The target was YhcF, a GntR-family DNA-binding transcriptional regulator from Bacteroidota, possibly represented here by only one domain.

Target sequence: MLFTSDKAIYLQIKELVMEKILLEEWLPDTKLPSVRDFGAEIEVNPNTVMRAYDILQQDQIIYNKRGVGFFVSPEARALAQQEKKKEFIETELPTFFKTMHLLKMEINEIINLYNDYKS

Starting nanobody (VHH): EVQLLESGGGEVQPGGSLRLSCAASGFTVSTSRMSWYRQAPGKQREWVSTIFPNGRTFYAESVKGRFTISRDNAKNTLYLQMSSLRAEDTAVYYCAKFETTRGPGGRIEGAFYYWGQGTLVTVKP

Folding the sequences together gives this model.
């Protein structure tokens, strides 16, 4: 598993879990790997995985059934999607728009480029 | 004691509308994570919609645009407004309250749902 050095490992694990949910690799109300099993899979200390699971639980992305394990929340995909969209709009789009303004690009050009990308 | 009592189910024609109610006692709806689930005969119980304490709402893709979750804080009641009903919406609908359990130091140790008894919605062919 590839982790960067500029962000805490447990935050990167959180992002990995959210990505699996967004890609529908992990489905609502299904069981996540145990902390030990997921740690072995991504080669990370189980305590670091547990820290990530704690944050995901606080963020309502996953929930714990006592004595059984952790499960994907039914709202998880929608929550993750909204968080990712908010982050994109607030942090990436302003820079993108500034560049468009400097280059005098029109919005119709972006529409065409996006339609080409989708295909 | 947490109690949830659903009502408003019944028979309806395709394209019709119904409003389900969930009268709550023993806790405050407006400060709770509240959900609707449904279970069709022979199928697993499936999530329909959630409203969070902050008022944000979420919907399963199969009902988005047709169902609206809401609450009346004065009546301590949760609602599900259903419109454009289809045969596949036929199910017993359950009101649910999400609850967390905390251990020493306030760390979340587990979670569960309180469930109502359910109310049957039948969309006739």
């Amino acid at each position: 598993m590839l982790f960067t050095s500029d962000k805490a490992i447990y935050l990167q694990i959180k992002e990995l879990v959210m990505e699996k949910i967004l890609l529908e690799e992990w489905l609502p109300d299904t069981k996540l790997p145990s902390v030990r099993d997921f740690g072995a899979e991504i080669e990370v200390n189980p305590n670091t995985v547990m820290r990530a699971y704690d944050i995901l639980q606080q963020d309502q992305i996953i929930y714990n059934k006592r004595g059984v394990g952790f499960f994907v929340s039914p709202e998880a995909r929608a929550l993750a999607q909204q968080e990712k969209k908010k982050e994109f709009i607030e942090t990436e789009l302003p820079t993108f728009f500034k560049t468009m303004h400097l280059l005098k690009m029109e919005i119709n050009e972006i529409i065409n480029l996006y339609n080409d990308y989708k295909s | 004691e947490v109690q949830l009592l659903e009502s408003g189910g019944g028979e309806v024609q395709p394209g019709g509308s119904l409003r389900l109610s969930c009268a709550a006692s023993g806790f405050t709806v407006s400060t709770s994570r509240m959900s609707w689930y449904r279970q069709a005969p022979g199928k697993q119980r499936e999530w329909v919609s959630t409203i969070f304490p902050n008022g944000r709402t979420f919907y399963a893709e199969s009902v988005k645009g047709r169902f609206t979750i809401s609450r009346d804080n004065a009546k301590n009641t949760l609602y599900l407004q259903m419109s454009s009903l289809r045969a596949e919406d036929t199910a017993v609908y359950y009101c649910a309250k999400f609850e967390t359990t905390r251990g020493p130091g306030g760390r979340i140790e587990g979670a569960f749902y309180y469930w109502g008894q359910g109310t049957l919605v039948t969309v006739k062919p």

The site comprised target helix residues M50, D54, Q57, E75, A78, L79, Q81 and Q82, strand residues Y63, N64 and K65, and loop residues Q60, R66, S73 and P74. Numbering ran sequentially along each chain, without an antibody scheme. All structures and binding effects were model predictions, and experiments might show something different.

The first variant, F58S in the binder's CDR2, was predicted to bind more weakly than the starting design, which remained the template. F58 had rested against target A78, L79 and Q82, and the serine variant could not be placed reliably. A small hydroxyl side chain probably made poor cover for this largely nonpolar helix surface.

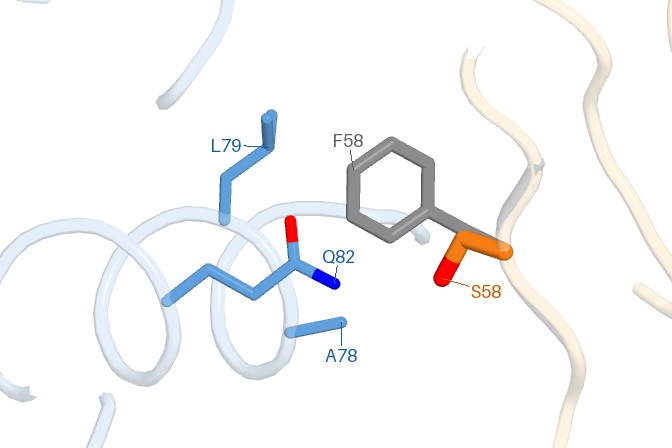
F58S laid onto the earlier pose, with the old side chain gray, the new one orange and target A78, L79 and Q82 blue. These views use one predicted model apiece and draw its polar contacts as dashes; the discussion ignores those that don't recur across predictions.

With R56N, also in CDR2, predicted affinity increased, and the variant became the template. The arginine had hydrogen-bonded to target Q82, whereas the shorter, neutral asparagine only grazed it. The contacts did not explain the gain.

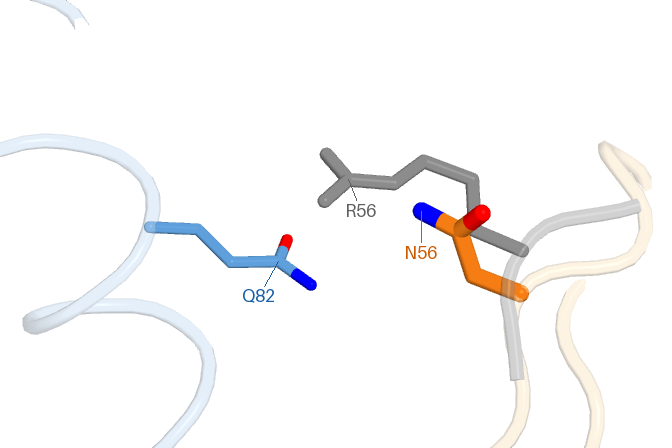
R56N beside target Q82.

R107D in CDR3 was predicted to be strongly deleterious and was dropped. R107 had lain against target D54 and formed a salt bridge with it. The variant had no dependable pose, but replacing that attraction with two facing carboxylates was a likely cause.

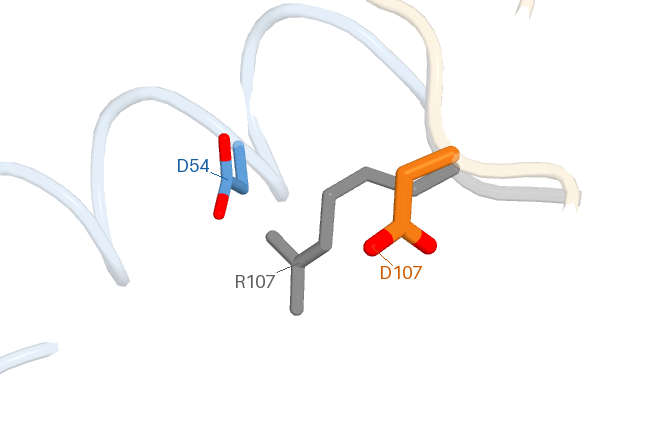
R107D beside target D54.

F58R gave a much poorer predicted binder than the template. The phenylalanine had contacted target E75, A78, L79 and Q82, and the arginine's position was uncertain. Although E75 offered a possible charge partner, a long, charged side chain presumably fitted badly over A78 and L79.

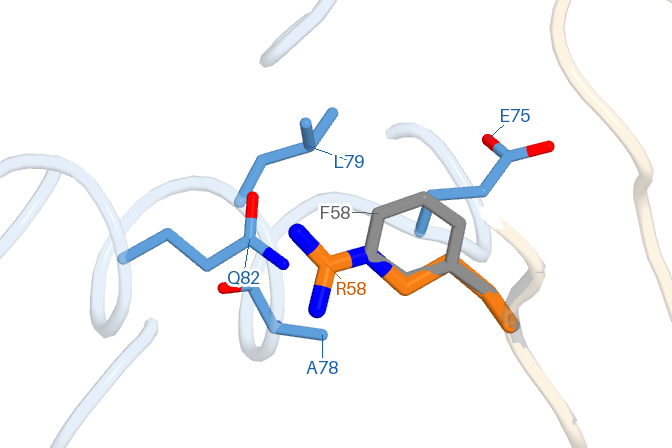
F58R superimposed on the earlier pose, with target E75, A78, L79 and Q82.

Predicted affinity decreased with R33N/R107M, and neither mutation was kept. The pair removed the arginines from the salt bridges of CDR1 R33 to target E75 and of CDR3 R107 to target D54. No trustworthy complex emerged, and this variant could not separate the two effects.

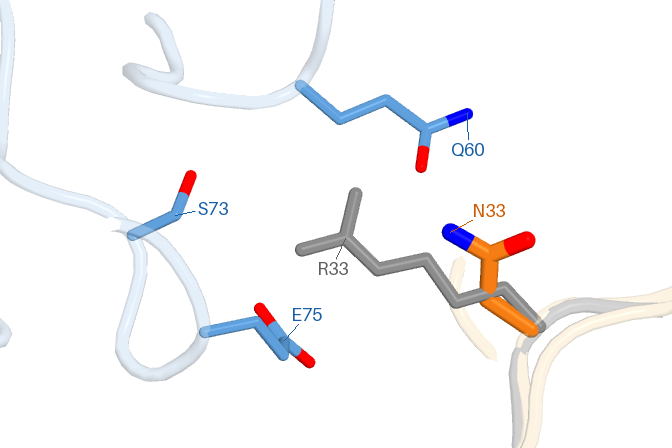
R33N from the double variant, laid onto the earlier pose near target Q60, S73 and E75.

The single mutation R107Q was predicted to bind more weakly than the template. Glutamine was long and polar but had no charge to pair with target D54, and its contacts could not be assigned. The setback was smaller than with aspartate, suggesting that losing the attraction cost less than reversing it.

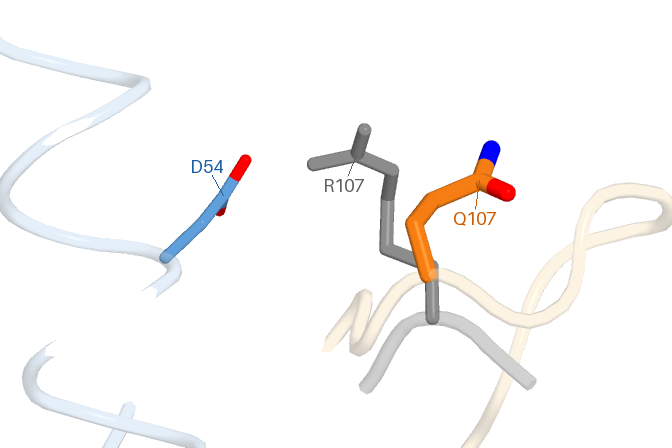
R107Q next to target D54.

With R33E/F58M the modelled interface deteriorated sharply, leaving no reliable pose. R33E put an acid where arginine had paired with target E75, while F58M exchanged the ring over target A78 and L79 for a flexible nonpolar chain. Charge repulsion was plausible, though neither mutation was tested alone.

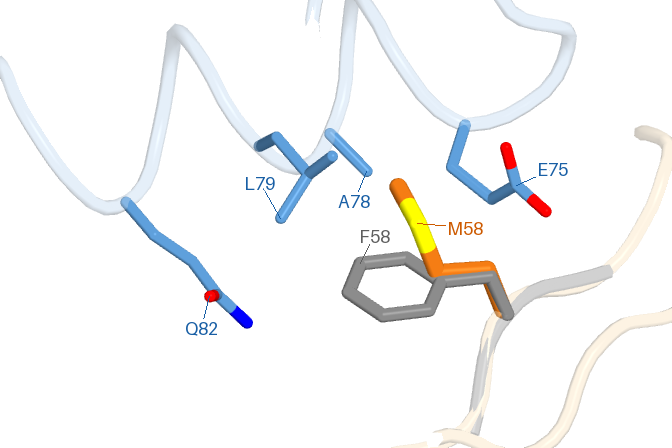
F58M from the double variant, overlaid on the earlier pose with target E75, A78, L79 and Q82.

T50V/E109R was a far poorer predicted binder and was discarded. In CDR2, valine kept the shape of T50 but lacked the hydroxyl for its hydrogen bond to target E75. In CDR3, E109 had bonded to target N64 through its backbone, which arginine could in principle also do, but the new positive charge may have been unwelcome near target R66. The pose was unresolved, as was each mutation's share of the loss.

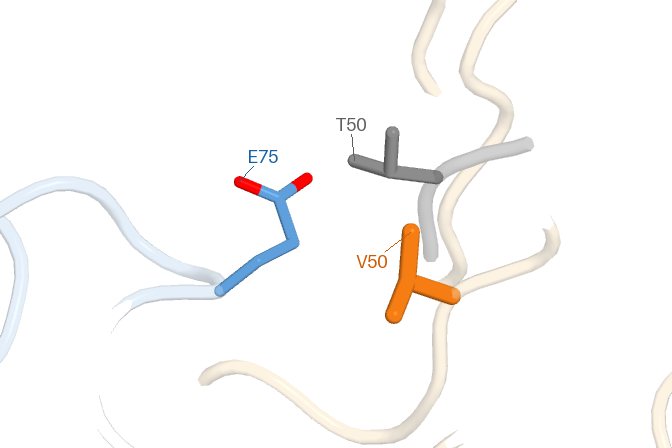
T50V beside target E75.

Predicted affinity decreased steeply with F52I in CDR2. The template's ring had packed against target Q60 and E75, and the variant could not be positioned with confidence. Since isoleucine is also hydrophobic, the size or flat face of phenylalanine seemed to matter.

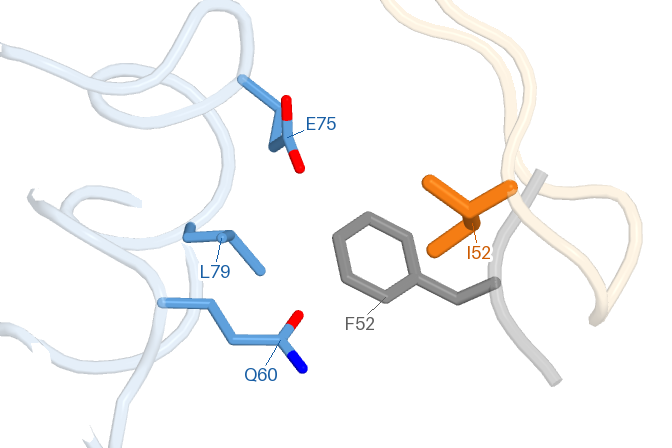
F52I with target Q60, E75 and L79.

R33S/F52H was predicted to bind much more weakly. Serine could not reproduce the salt bridge from R33 to target E75, and histidine offered a smaller, more polar ring where F52 had met target Q60 and E75. Either change could have been responsible, and no convincing pose was available to inspect.

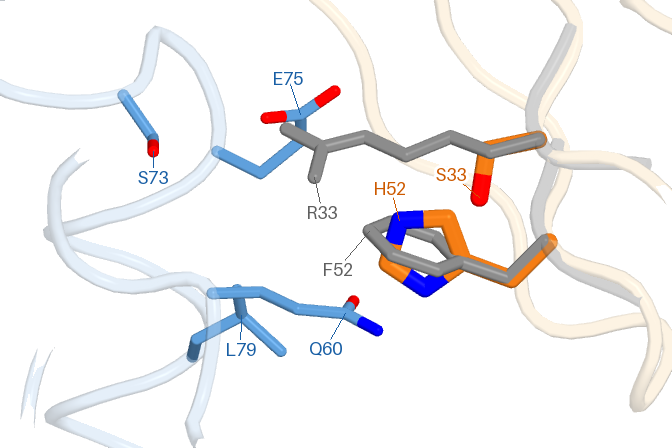
F52H and R33S laid onto the earlier pose, with target Q60, S73, E75 and L79.

R33N on its own was predicted to be highly deleterious, so the template still carried only R56N. The variant's placement was uncertain, but the result pointed to the salt bridge with target E75, which a short, neutral amide could not make. Oddly, this mutation had done less harm when combined with R107M, a difference the contacts left unexplained.

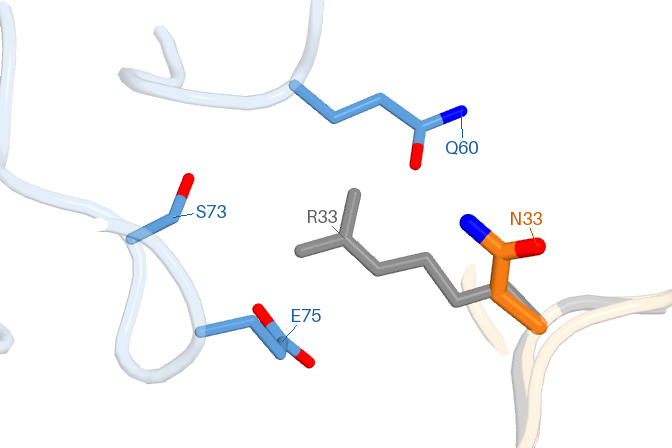
R33N superimposed on the earlier pose, near target Q60, S73 and E75.

F58V was predicted to bind more tightly and joined R56N in the template. Valine retained the packing on target E75, A78 and L79 but gave up that on Q82. Elsewhere, binder N56 gained a hydrogen bond to target Q82, and binder R33 and F52 settled against target Q60 and L79, respectively, while binder F98 lost its packing on target Y63. Read alongside serine and arginine, this suggested that position 58 needed nonpolar character rather than a ring, and that a compact side chain let its neighbours approach.

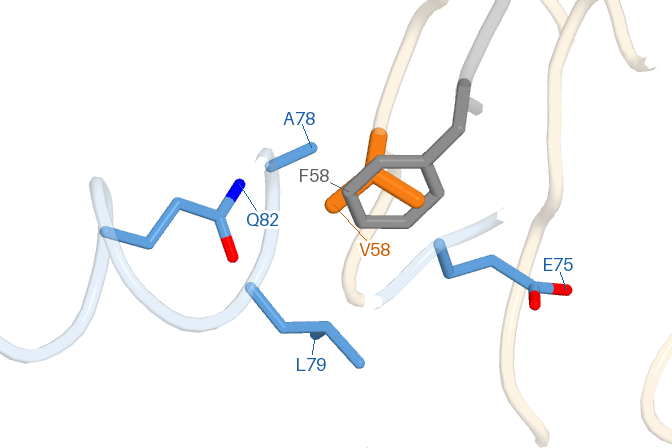
F58V with target E75, A78, L79 and Q82.

Against this new template, V58I/F98W was a much poorer predicted binder. V58 had sat on target E75, A78 and L79, and F98 in CDR3 had only brushed target Y63. Both mutations added bulk, so crowding was possible at either position, but the variant yielded no reliable structure to show it.

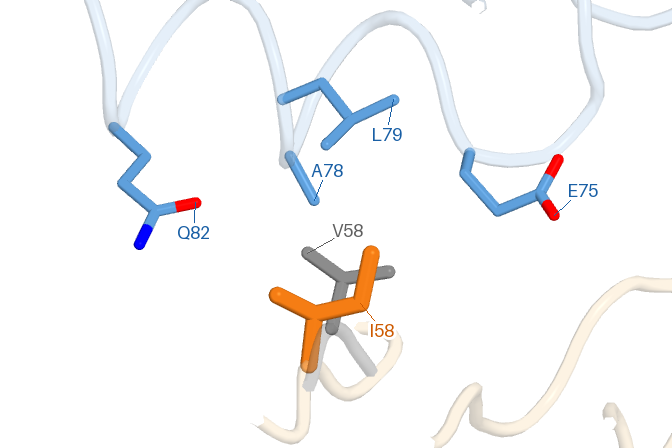
V58I with target E75, A78, L79 and Q82.

The modelled interface deteriorated greatly with T50Y/I108V, and the template was retained. Tyrosine introduced a large ring where T50 had fitted against target E75 and hydrogen-bonded to it, while valine shortened the CDR3 side chain lying on target Q57. With the pose in doubt, crowding at the first position and lost packing at the second both remained possible.

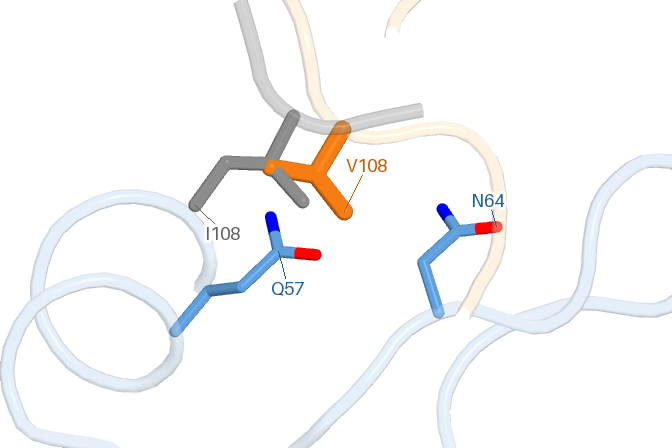
I108V from the double variant, overlaid on the earlier pose with target Q57 and N64.

G110N/A111S in CDR3 was predicted to be beneficial, and both mutations were kept. G110 had scarcely reached target N64 and R66, whereas N110 packed against R66 and hydrogen-bonded to its backbone. S111 preserved alanine's backbone-to-backbone hydrogen bond with target N64 and added a side-chain bond to the N64 backbone. It also packed on target Y63 and bonded to target K65 through its own backbone. Small polar side chains appeared to suit this strand and loop, although neither mutation could be credited separately.

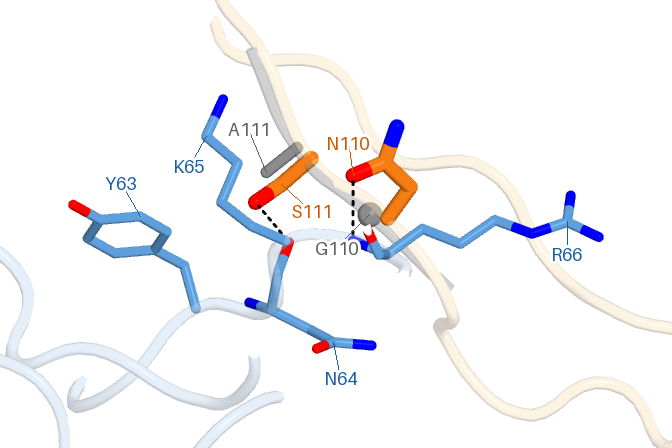
G110N and A111S with target Y63, N64, K65 and R66.

The best design overall carried R56N/F58V/G110N/A111S. It was a far better predicted binder than the start, and its interface was modelled with confidence.

Final sequence: EVQLLESGGGEVQPGGSLRLSCAASGFTVSTSRMSWYRQAPGKQREWVSTIFPNGNTVYAESVKGRFTISRDNAKNTLYLQMSSLRAEDTAVYYCAKFETTRGPGGRIENSFYYWGQGTLVTVKP

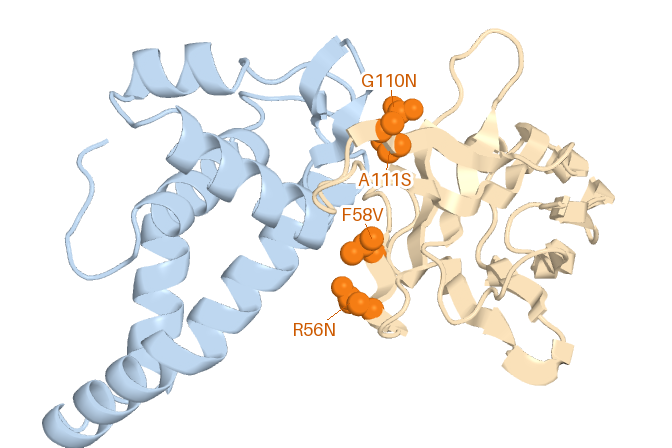
The whole final complex, with the target pale blue, the binder pale orange and the side chains that differ from the start as orange spheres.

Taken together, the predictions favored a binder that met the target's acids with arginines, R33 opposite E75 and R107 opposite D54. Around target E75 they favored phenylalanine at binder position 52, accompanied by T50, which was only changed in pairs, and framework W47, which was never varied. Compact, nonpolar valine did best at binder position 58 over target A78 and L79, and asparagine was preferred to arginine at 56 beside target Q82. Along target Y63 to R66, the favored pair was binder N110 and S111, small polar residues able to hydrogen-bond to the backbone, with binder E109 pairing with target R66.

The predictions argued against neutralizing R33 or R107, placing an acid opposite target D54, trading the F52 ring for isoleucine, or putting serine or arginine at 58. More tentatively, since the evidence came from paired mutations, they also disfavored extra bulk at binder positions 50 and 98, isoleucine at 58, a shorter side chain at 108 and a positive charge at 109.